# Antibody Fv variants against an ABM domain-containing protein

The target is an ABM domain-containing protein from Gammaproteobacteria.

Target sequence: MKFGMQAILTAVPNEGNALAKIMLEAASIVAPVKGCERYIVQQSLTDDTKILITEVWASQEDHQASLSNEQVQALIARAKPIIATMEYHPAQFLGGYGC

Starting Fv, numbered sequentially along each chain: VH: QVQLVQSGAEVVKPGASVKVSCKASGYTFTDYAMHWVRQAPGQGLEWIGSIYPKLNYSNYAQKFQGRATLTVDTSISTAYMELSRLRSDDTAVYYCTRIDETDIGVADVWGKGTTVTVSS VL: DIVMTQTPLSLSVTPGQPASISCKSSQSLLFFFGDDFLSWYLQKPGQSPQSLIYKVSNRASGVPDRFSGSGSGTDFTLKISRVEAEDVGVYYCGQSLLASLTFGSGTKVEIK

Predicted starting complex, target first:
């Protein structure tokens, strides 16, 4: 069963663009990782400190294994000082257009 | 050698303000967040707020929002905590401590504390 | 603010016996499904706090291996396998997940 993740990361004031850049780098690192099918980064038009991340993985186990990748951990650790809040919405991926 | 050296003890009247300094040495000041924590006599540790010098961004415990102000002077590697409208229950030892937000995430070096006494 | 609930509030231990301290957080301390940012501190009488354990189970430099930490998410434990006289003081758990550092109420450990 495919695993989905919707995450909302809110940057501290004035750091939305920096956070978006870091998360796009994370997407590049994660793209070749086993089980990664989608890793999409969007920035809110109504609040540019909010960065929305949509992930699709072949399994939840593949998603969890990706988080032990040292390049991923190092990149996300760079983001930690500029993140004010985090929301995670794990989901069953049901499909849709474009997938 | 990493050190945080705090300013000396203060005795102040209710309603006044106090400003405590914390001078850092032995590390890159802007790479660490500076946190302020107080401890009233016989009580536990109470977080006041933090400031990350690289971003000039500060965050405060809800209890201290509007009364505490954290600032830094990066040219002398010094952090400041100002607490206004003091009352007797603000009598405490005030500590500075640093955290590497990106790695170990622990308050690994602490100042020796600054005793602030609020007395009429 | 993240609330840290620590139990027991005091602990009287015969020398050489084990001790265990519980810490619960009001929300998960897991950063981005990686590490839990929960640390343990000891404040010996008359001293500033000192770090013991970071990221749940990693001992700070110079901390004896009789100290161990475990747990995940919202539930964490510090264990002292054999309490010694030098271990007397107040133990605090503290979270450092995002730009804040909040503490449990403390556990006073005494020798009986």
């Amino acid at each position: 069963m495919k695993f989905g993740m919707q995450a909302i990361l809110t940057a501290v004031p004035n750091e939305g663009n920096a956070l978006a850049k870091i998360m796009l780098e994370a997407a590049s690192i994660v793209a070749p990782v086993k089980g990664c099918e989608r890793y999409i980064v969007q920035q809110s038009l109504t609040d540019d400190t909010k960065i929305l991340i949509t992930e699709v993985w072949a399994s939840q186990e593949d998603h969890q294994a990706s988080l032990s990748n040292e390049q991923v951990q190092a990149l996300i650790a760079r983001a930690k000082p500029i993140i004010a809040t985090m929301e995670y919405h794990p989901a069953q991926f049901l499909g849709g257009y474009g997938c | 050698q990493v050190q945080l050296v705090q300013s000396g003890a203060e005795v102040v009247k209710p309603g006044a303000s106090v400003k405590v300094s914390c001078k850092a040495s032995g590390y890159t000041f802007t790479d660490y967040a500076m946190h302020w924590v107080r401890q009233a006599p016989g009580q536990g540790l109470e977080w006041i707020g933090s400031i990350y010098p690289k971003l000039n961004y500060s965050n405060y415990a809800q209890k201290f929002q509007g009364r505490a102000t954290l600032t830094v002077d990066t040219s002398i590697s010094t952090a400041y905590m100002e607490l206004s409208r003091l009352r007797s229950d603000d009598t405490a030892v005030y500590y500075c401590t640093r955290i590497d937000e990106t790695d170990i995430g622990v308050a690994d070096v602490w100042g020796k504390g600054t005793t602030v006494t609020v007395s009429s | 603010d993240i609330v840290m609930t620590q139990t027991p509030l005091s602990l009287s231990v015969t020398p050489g016996q084990p001790a265990s301290i519980s810490c619960k957080s009001s929300q998960s301390l897991l950063f981005f499904f990686g590490d839990d940012f929960l640390s343990w501190y000891l404040q010996k009488p008359g001293q500033s706090p000192q770090s013991l354990i970071y990221k749940v189970s990693n001992r700070a430099s110079g901390v004896p291996d009789r100290f161990s930490g475990s747990g995940s998410g919202t539930d964490f434990t510090l264990k002292i396998s054999r309490v010694e006289a030098e271990d007397v003081g107040v133990y605090y758990c503290g979270q450092s997940l995002l730009a804040s550092l909040t503490f449990g109420s403390g556990t006073k450990v005494e020798i009986k």

Every structure and outcome here is a computational prediction, with no experimental measurement behind it.

## 1. VH S58→I / VH T102→E

VH S58 in CDR-H2 has no steady target contact, while VH T102 in CDR-H3 rests against target P81. The pair is predicted to diminish binding sharply. No reliable complex emerges, leaving the responsible mutation unclear.

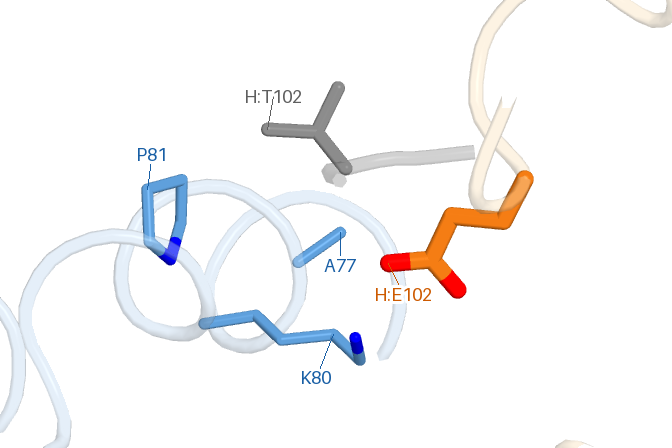
VH T102→E overlaid on the parent pose near target A77, K80 and P81, with the old side chain gray, the new one orange and target residues blue. Each close-up shows one of several predicted models, with close polar atoms joined by dashes; a bond that most other predictions lack is treated as absent in the text.

## 2. VL F32→L / VL L97→Q

VL F32 in CDR-L1 contacts target L9, M23, I76 and Y88. VL L97 in CDR-L3 touches target M86 and hydrogen-bonds through its backbone to K80. Predicted binding falls steeply, with no dependable pose. Both mutations plausibly weaken hydrophobic packing.

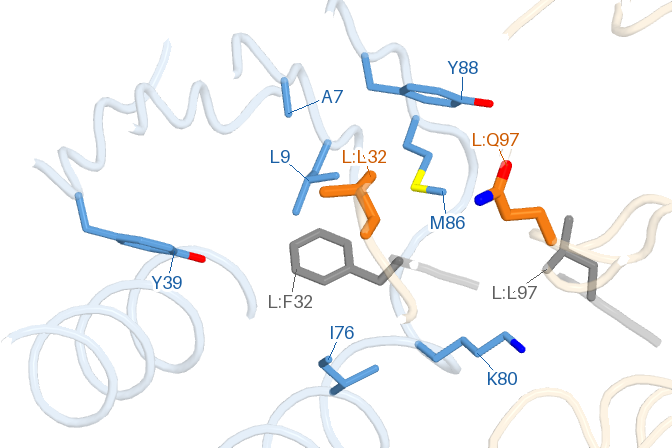
VL F32→L / VL L97→Q near target L9, I76, K80, M86 and Y88.

## 3. VL F32→G / VL F33→L

This variant strips the VL F32 side chain and shrinks VL F33, which lies against target M5, H63, L67 and Y88. It is predicted to diminish binding greatly. The placement becomes uncertain, perhaps because so much aromatic surface disappears.

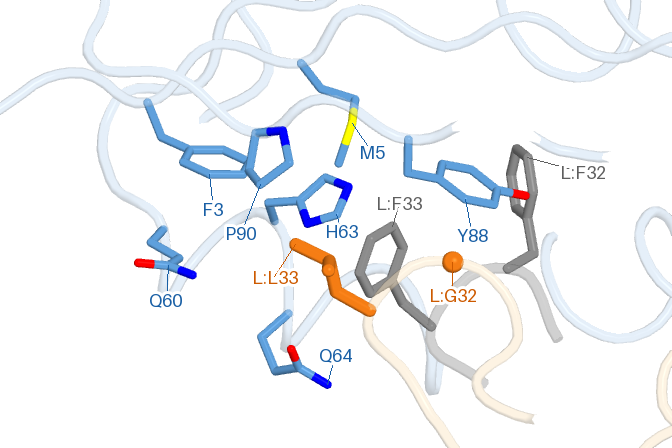
VL F32→G / VL F33→L near target M5, H63 and Y88.

## 4. VL D36→Y / VL L98→F

VL D36 makes no lasting target contact, whereas VL L98 covers target I83, T85 and M86. Predicted binding is essentially unchanged. VL Y36 stays unengaged, and VL F98 adds target A84 while VL F32 loses M23. The parent sequence stays.

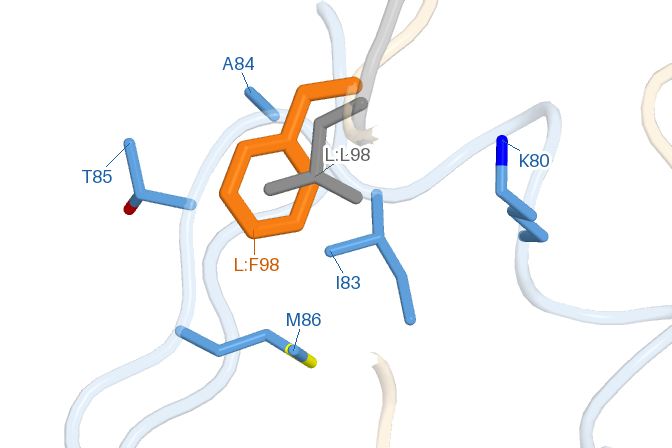
VL L98→F beside target I83, A84, T85 and M86.

## 5. VH T102→E / VL A99→K

VH T102 touches target P81, and VL A99 has no regular partner. Together the mutations are predicted to boost binding, and both enter the parent sequence.

VL K99 hydrogen-bonds to the backbone of target K80, P81 and I83. VH E102 retains P81, though VH E101 loses its salt bridge to K80. The lysine's amine probably suits the free carbonyls at this helix end, but its contribution is not isolated.

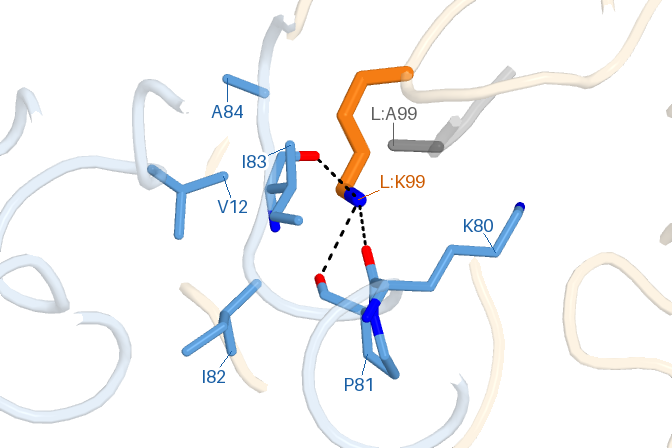
VL A99→K near target K80, P81 and I83.

## 6. VL F33→L / VL L98→P

VL F33 now contacts target M5, H63 and L67, and VL L98 covers I83, T85 and M86. A large loss of binding is predicted, without a trustworthy pose. Either the missing ring or a proline distorting CDR-L3 could be responsible.

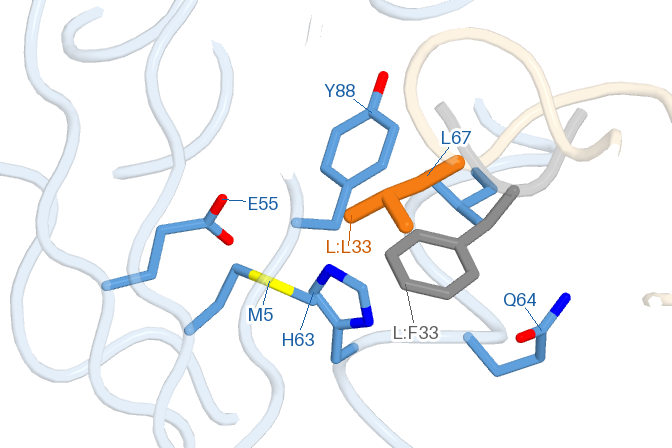
VL F33→L near target M5, H63, L67 and Y88.

## 7. VH E102→T / VL L98→F

VH E102, against target P81, reverts to threonine, and VL L98, against I83, T85 and M86, grows larger. The combination is predicted to diminish binding substantially.

VL F98 again reaches target A84, but VL K99 loses its bonds to K80 and I83. Since phenylalanine was tolerated in variant 4, the reversion may matter, or the ring may crowd the new lysine.

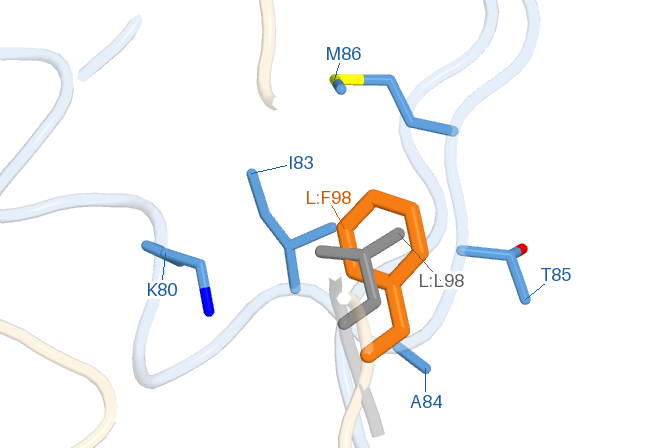
VL L98→F beside target K80, I83, T85 and M86.

## 8. VH I104→D / VL D36→Q

Neither VH I104 nor VL D36 consistently touches the target. Predicted binding holds level, and the parent sequence is kept. The replacements also lack partners, which likely explains the tolerance, although VH E101 regains its salt bridge to target K80.

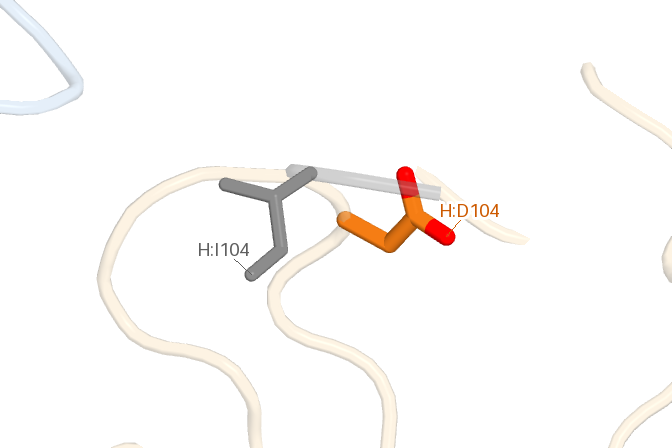
VH I104→D with the parent overlaid on the variant pose and no target residue near enough to draw.

## 9. VL F31→N / VL F37→M

VL F31 nestles among target I76, K80, I83 and M86, and VL F37 leans on K80. These mutations are predicted to diminish binding severely. No convincing pose remains, possibly because both rings around the hydrocarbon stem of target K80 are gone.

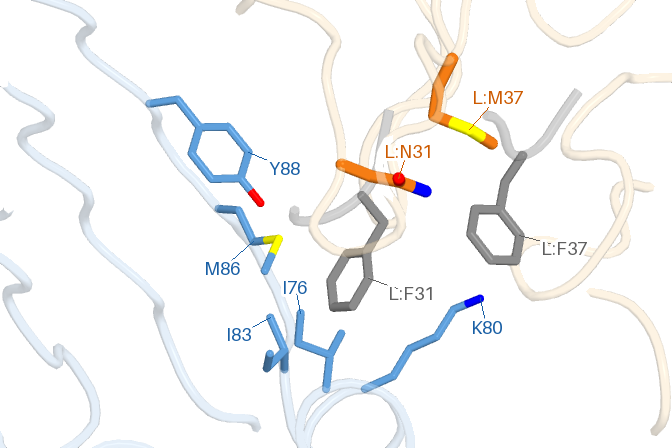
VL F31→N / VL F37→M near target I76, K80, I83 and M86.

## 10. VL L98→N

The leucine spans target I83, T85 and M86. Asparagine is predicted to diminish binding. It keeps T85 and hydrogen-bonds to the M86 backbone, but gives up I83, while VL L97 loses its bond to K80. The new polar contact apparently cannot replace nonpolar coverage.

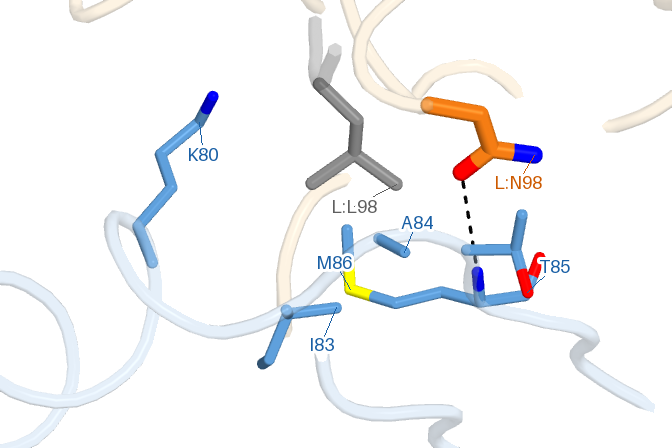
VL L98→N beside target I83, T85 and M86.

## 11. VL D35→P

VL D35 sits in CDR-L1 without a steady target partner. Proline is predicted to boost binding strongly and joins the parent sequence.

VL P35 and VH D103 both meet target I76, and the VL L30 backbone hydrogen-bonds to Y88. VL F32 gains target A7 while releasing I76 and M86, and VL F33 leaves H63 and now lies among M23, A26, V72, L75, I76 and A79. Proline probably favors a loop shape that fits this hydrophobic surface, and it removes a nearby charge.

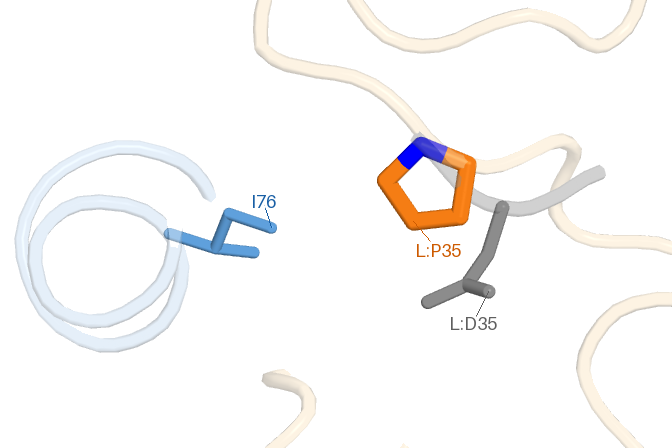
VL D35→P beside target I76.

## 12. VL L97→W

VL L97 touches target M86 and bonds through its backbone to K80. With tryptophan, predicted binding drops steeply. Both contacts survive, but VL P35 and VH D103 lose target I76, suggesting that the bulk displaces neighboring loops.

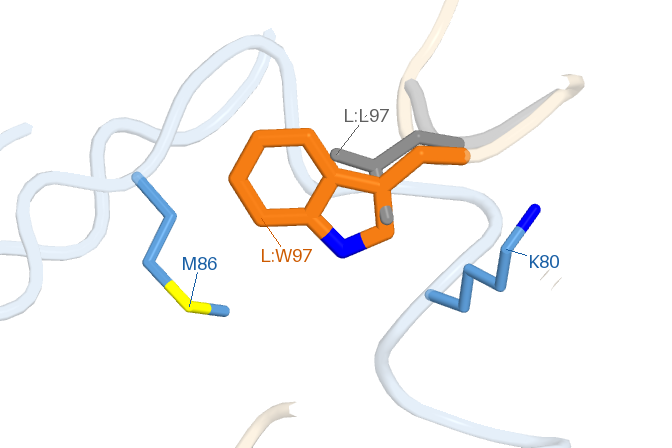
VL L97→W near target K80 and M86.

## 13. VL K99→I

VL K99 bonds to the backbone of target K80, P81 and I83. Isoleucine is predicted to diminish binding markedly. It merely rests on P81, with no amine to donate hydrogen bonds. This single mutation supports a major role for the lysine.

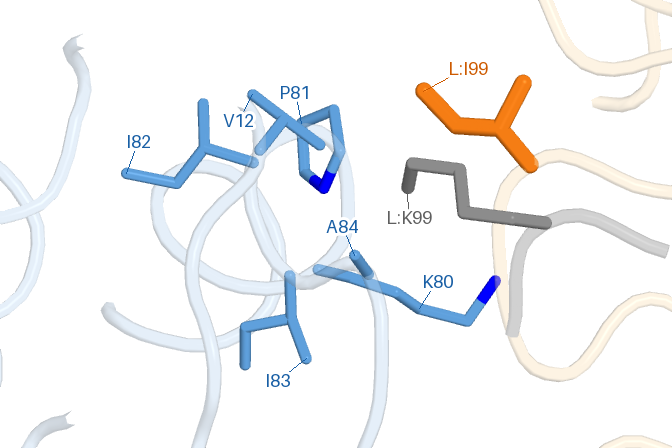
VL K99→I near target K80, P81 and I83.

## 14. VH E102→I / VL L97→Y

VH E102 contacts target P81, and VL L97 engages K80 and M86. The variant is predicted to diminish binding heavily. VH I102 adds target A77, but VL Y97 loses M86 and VH D103 loses I76. An oversized ring at VL 97 would echo variant 12, though either mutation may contribute.

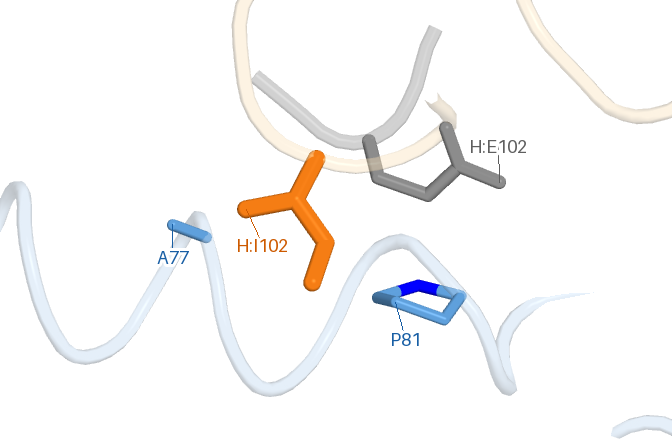
VH E102→I beside target A77 and P81.

## 15. VL F31→Y

This adds a hydroxyl to the ring seated among target I76, K80, I83 and M86. Predicted binding declines dramatically. The pose shifts, and VL Y31 lies against target M5 and Y88 instead. The original pocket seemingly cannot accommodate the polar tip.

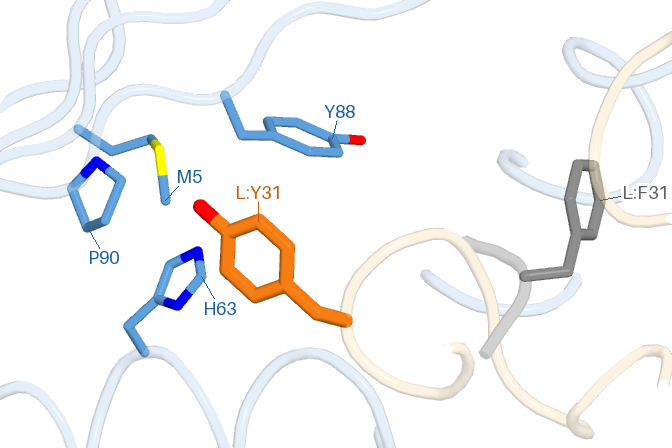
VL F31→Y near target M5, H63, Y88 and P90, with the parent overlaid on the variant pose.

## 16. VH E102→Q / VL F37→Y

VH E102 rests on target P81 and VL F37 on K80. The pair is predicted to diminish binding greatly. Both replacements keep those partners, while VH D103 loses target I76, VL L30 loses Y88 and VL F32 loses A7. The contacts do not reveal whether the lost charge or the added hydroxyl is responsible.

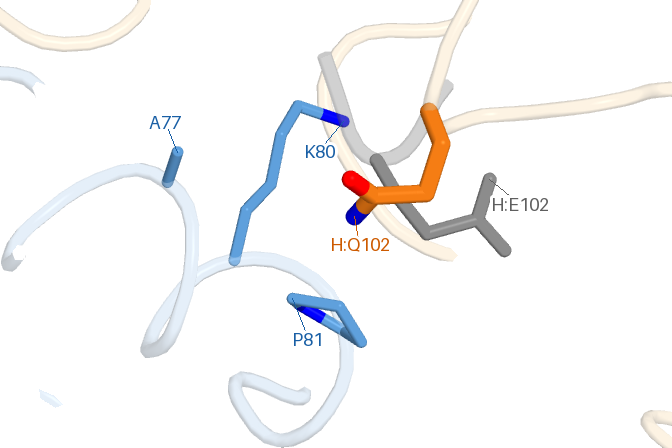
VH E102→Q near target A77, K80 and P81.

## 17. VL F31→G / VL K99→N

VL F31 fills the site among target I76, K80, I83 and M86, and VL K99 bonds to the K80, P81 and I83 backbone. A large decrease in binding is predicted. VL G31 only grazes target M5, H63, L67 and Y88, and VL N99 keeps just the I83 bond. Lost packing and shorter reach probably both contribute.

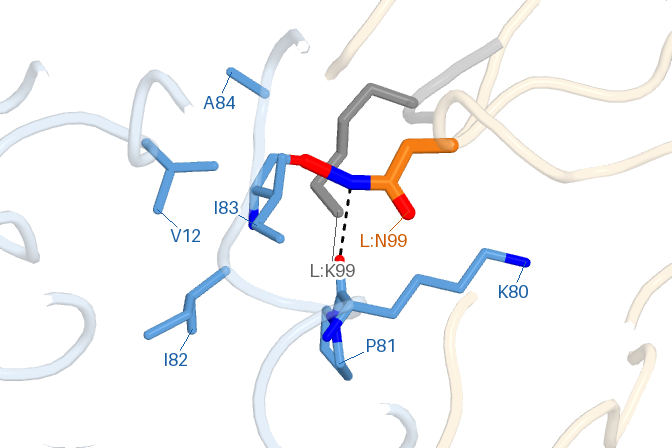
VL K99→N near target K80, P81 and I83.

## What the predictions favor

Variant 11 is the best design, carrying VH T102→E / VL D35→P / VL A99→K. Its modelled interface is confident, and its predicted binding far exceeds that of the starting Fv.

Final sequence: VH: QVQLVQSGAEVVKPGASVKVSCKASGYTFTDYAMHWVRQAPGQGLEWIGSIYPKLNYSNYAQKFQGRATLTVDTSISTAYMELSRLRSDDTAVYYCTRIDEEDIGVADVWGKGTTVTVSS VL: DIVMTQTPLSLSVTPGQPASISCKSSQSLLFFFGPDFLSWYLQKPGQSPQSLIYKVSNRASGVPDRFSGSGSGTDFTLKISRVEAEDVGVYYCGQSLLKSLTFGSGTKVEIK

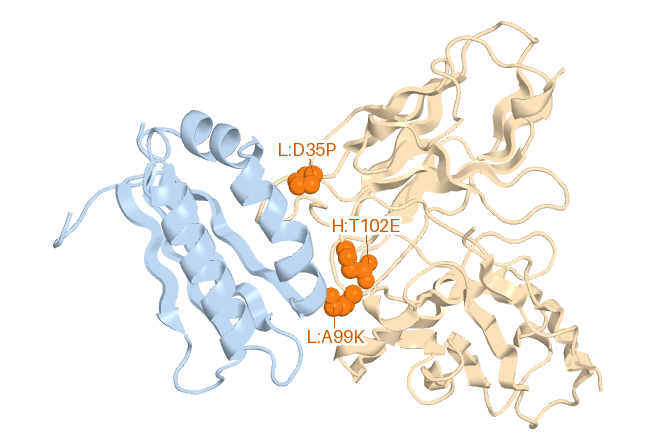
The final complex, with the target pale blue, the Fv pale orange and the mutated side chains as orange spheres.

The predictions favor a hydrophobic CDR-L1. VL F31 fits among target I76, K80, I83 and M86 and does not tolerate an added hydroxyl, while VL P35 rests on I76. VL F32, F33 and F37 also pack against the target, although they are tested only in paired mutations.

In CDR-L3, the predictions favor lysine at VL 99, reaching the backbone of target K80, P81 and I83. They prefer leucine at VL 97 against target M86, and a nonpolar side chain at VL 98 over I83, T85 and M86. Glutamate at VH 102, beside target P81, is retained without being tested alone.

Avoid removing the CDR-L1 rings, placing bulky aromatics at VL 97, making VL 98 polar or replacing the VL 99 amine with a shorter, uncharged side chain.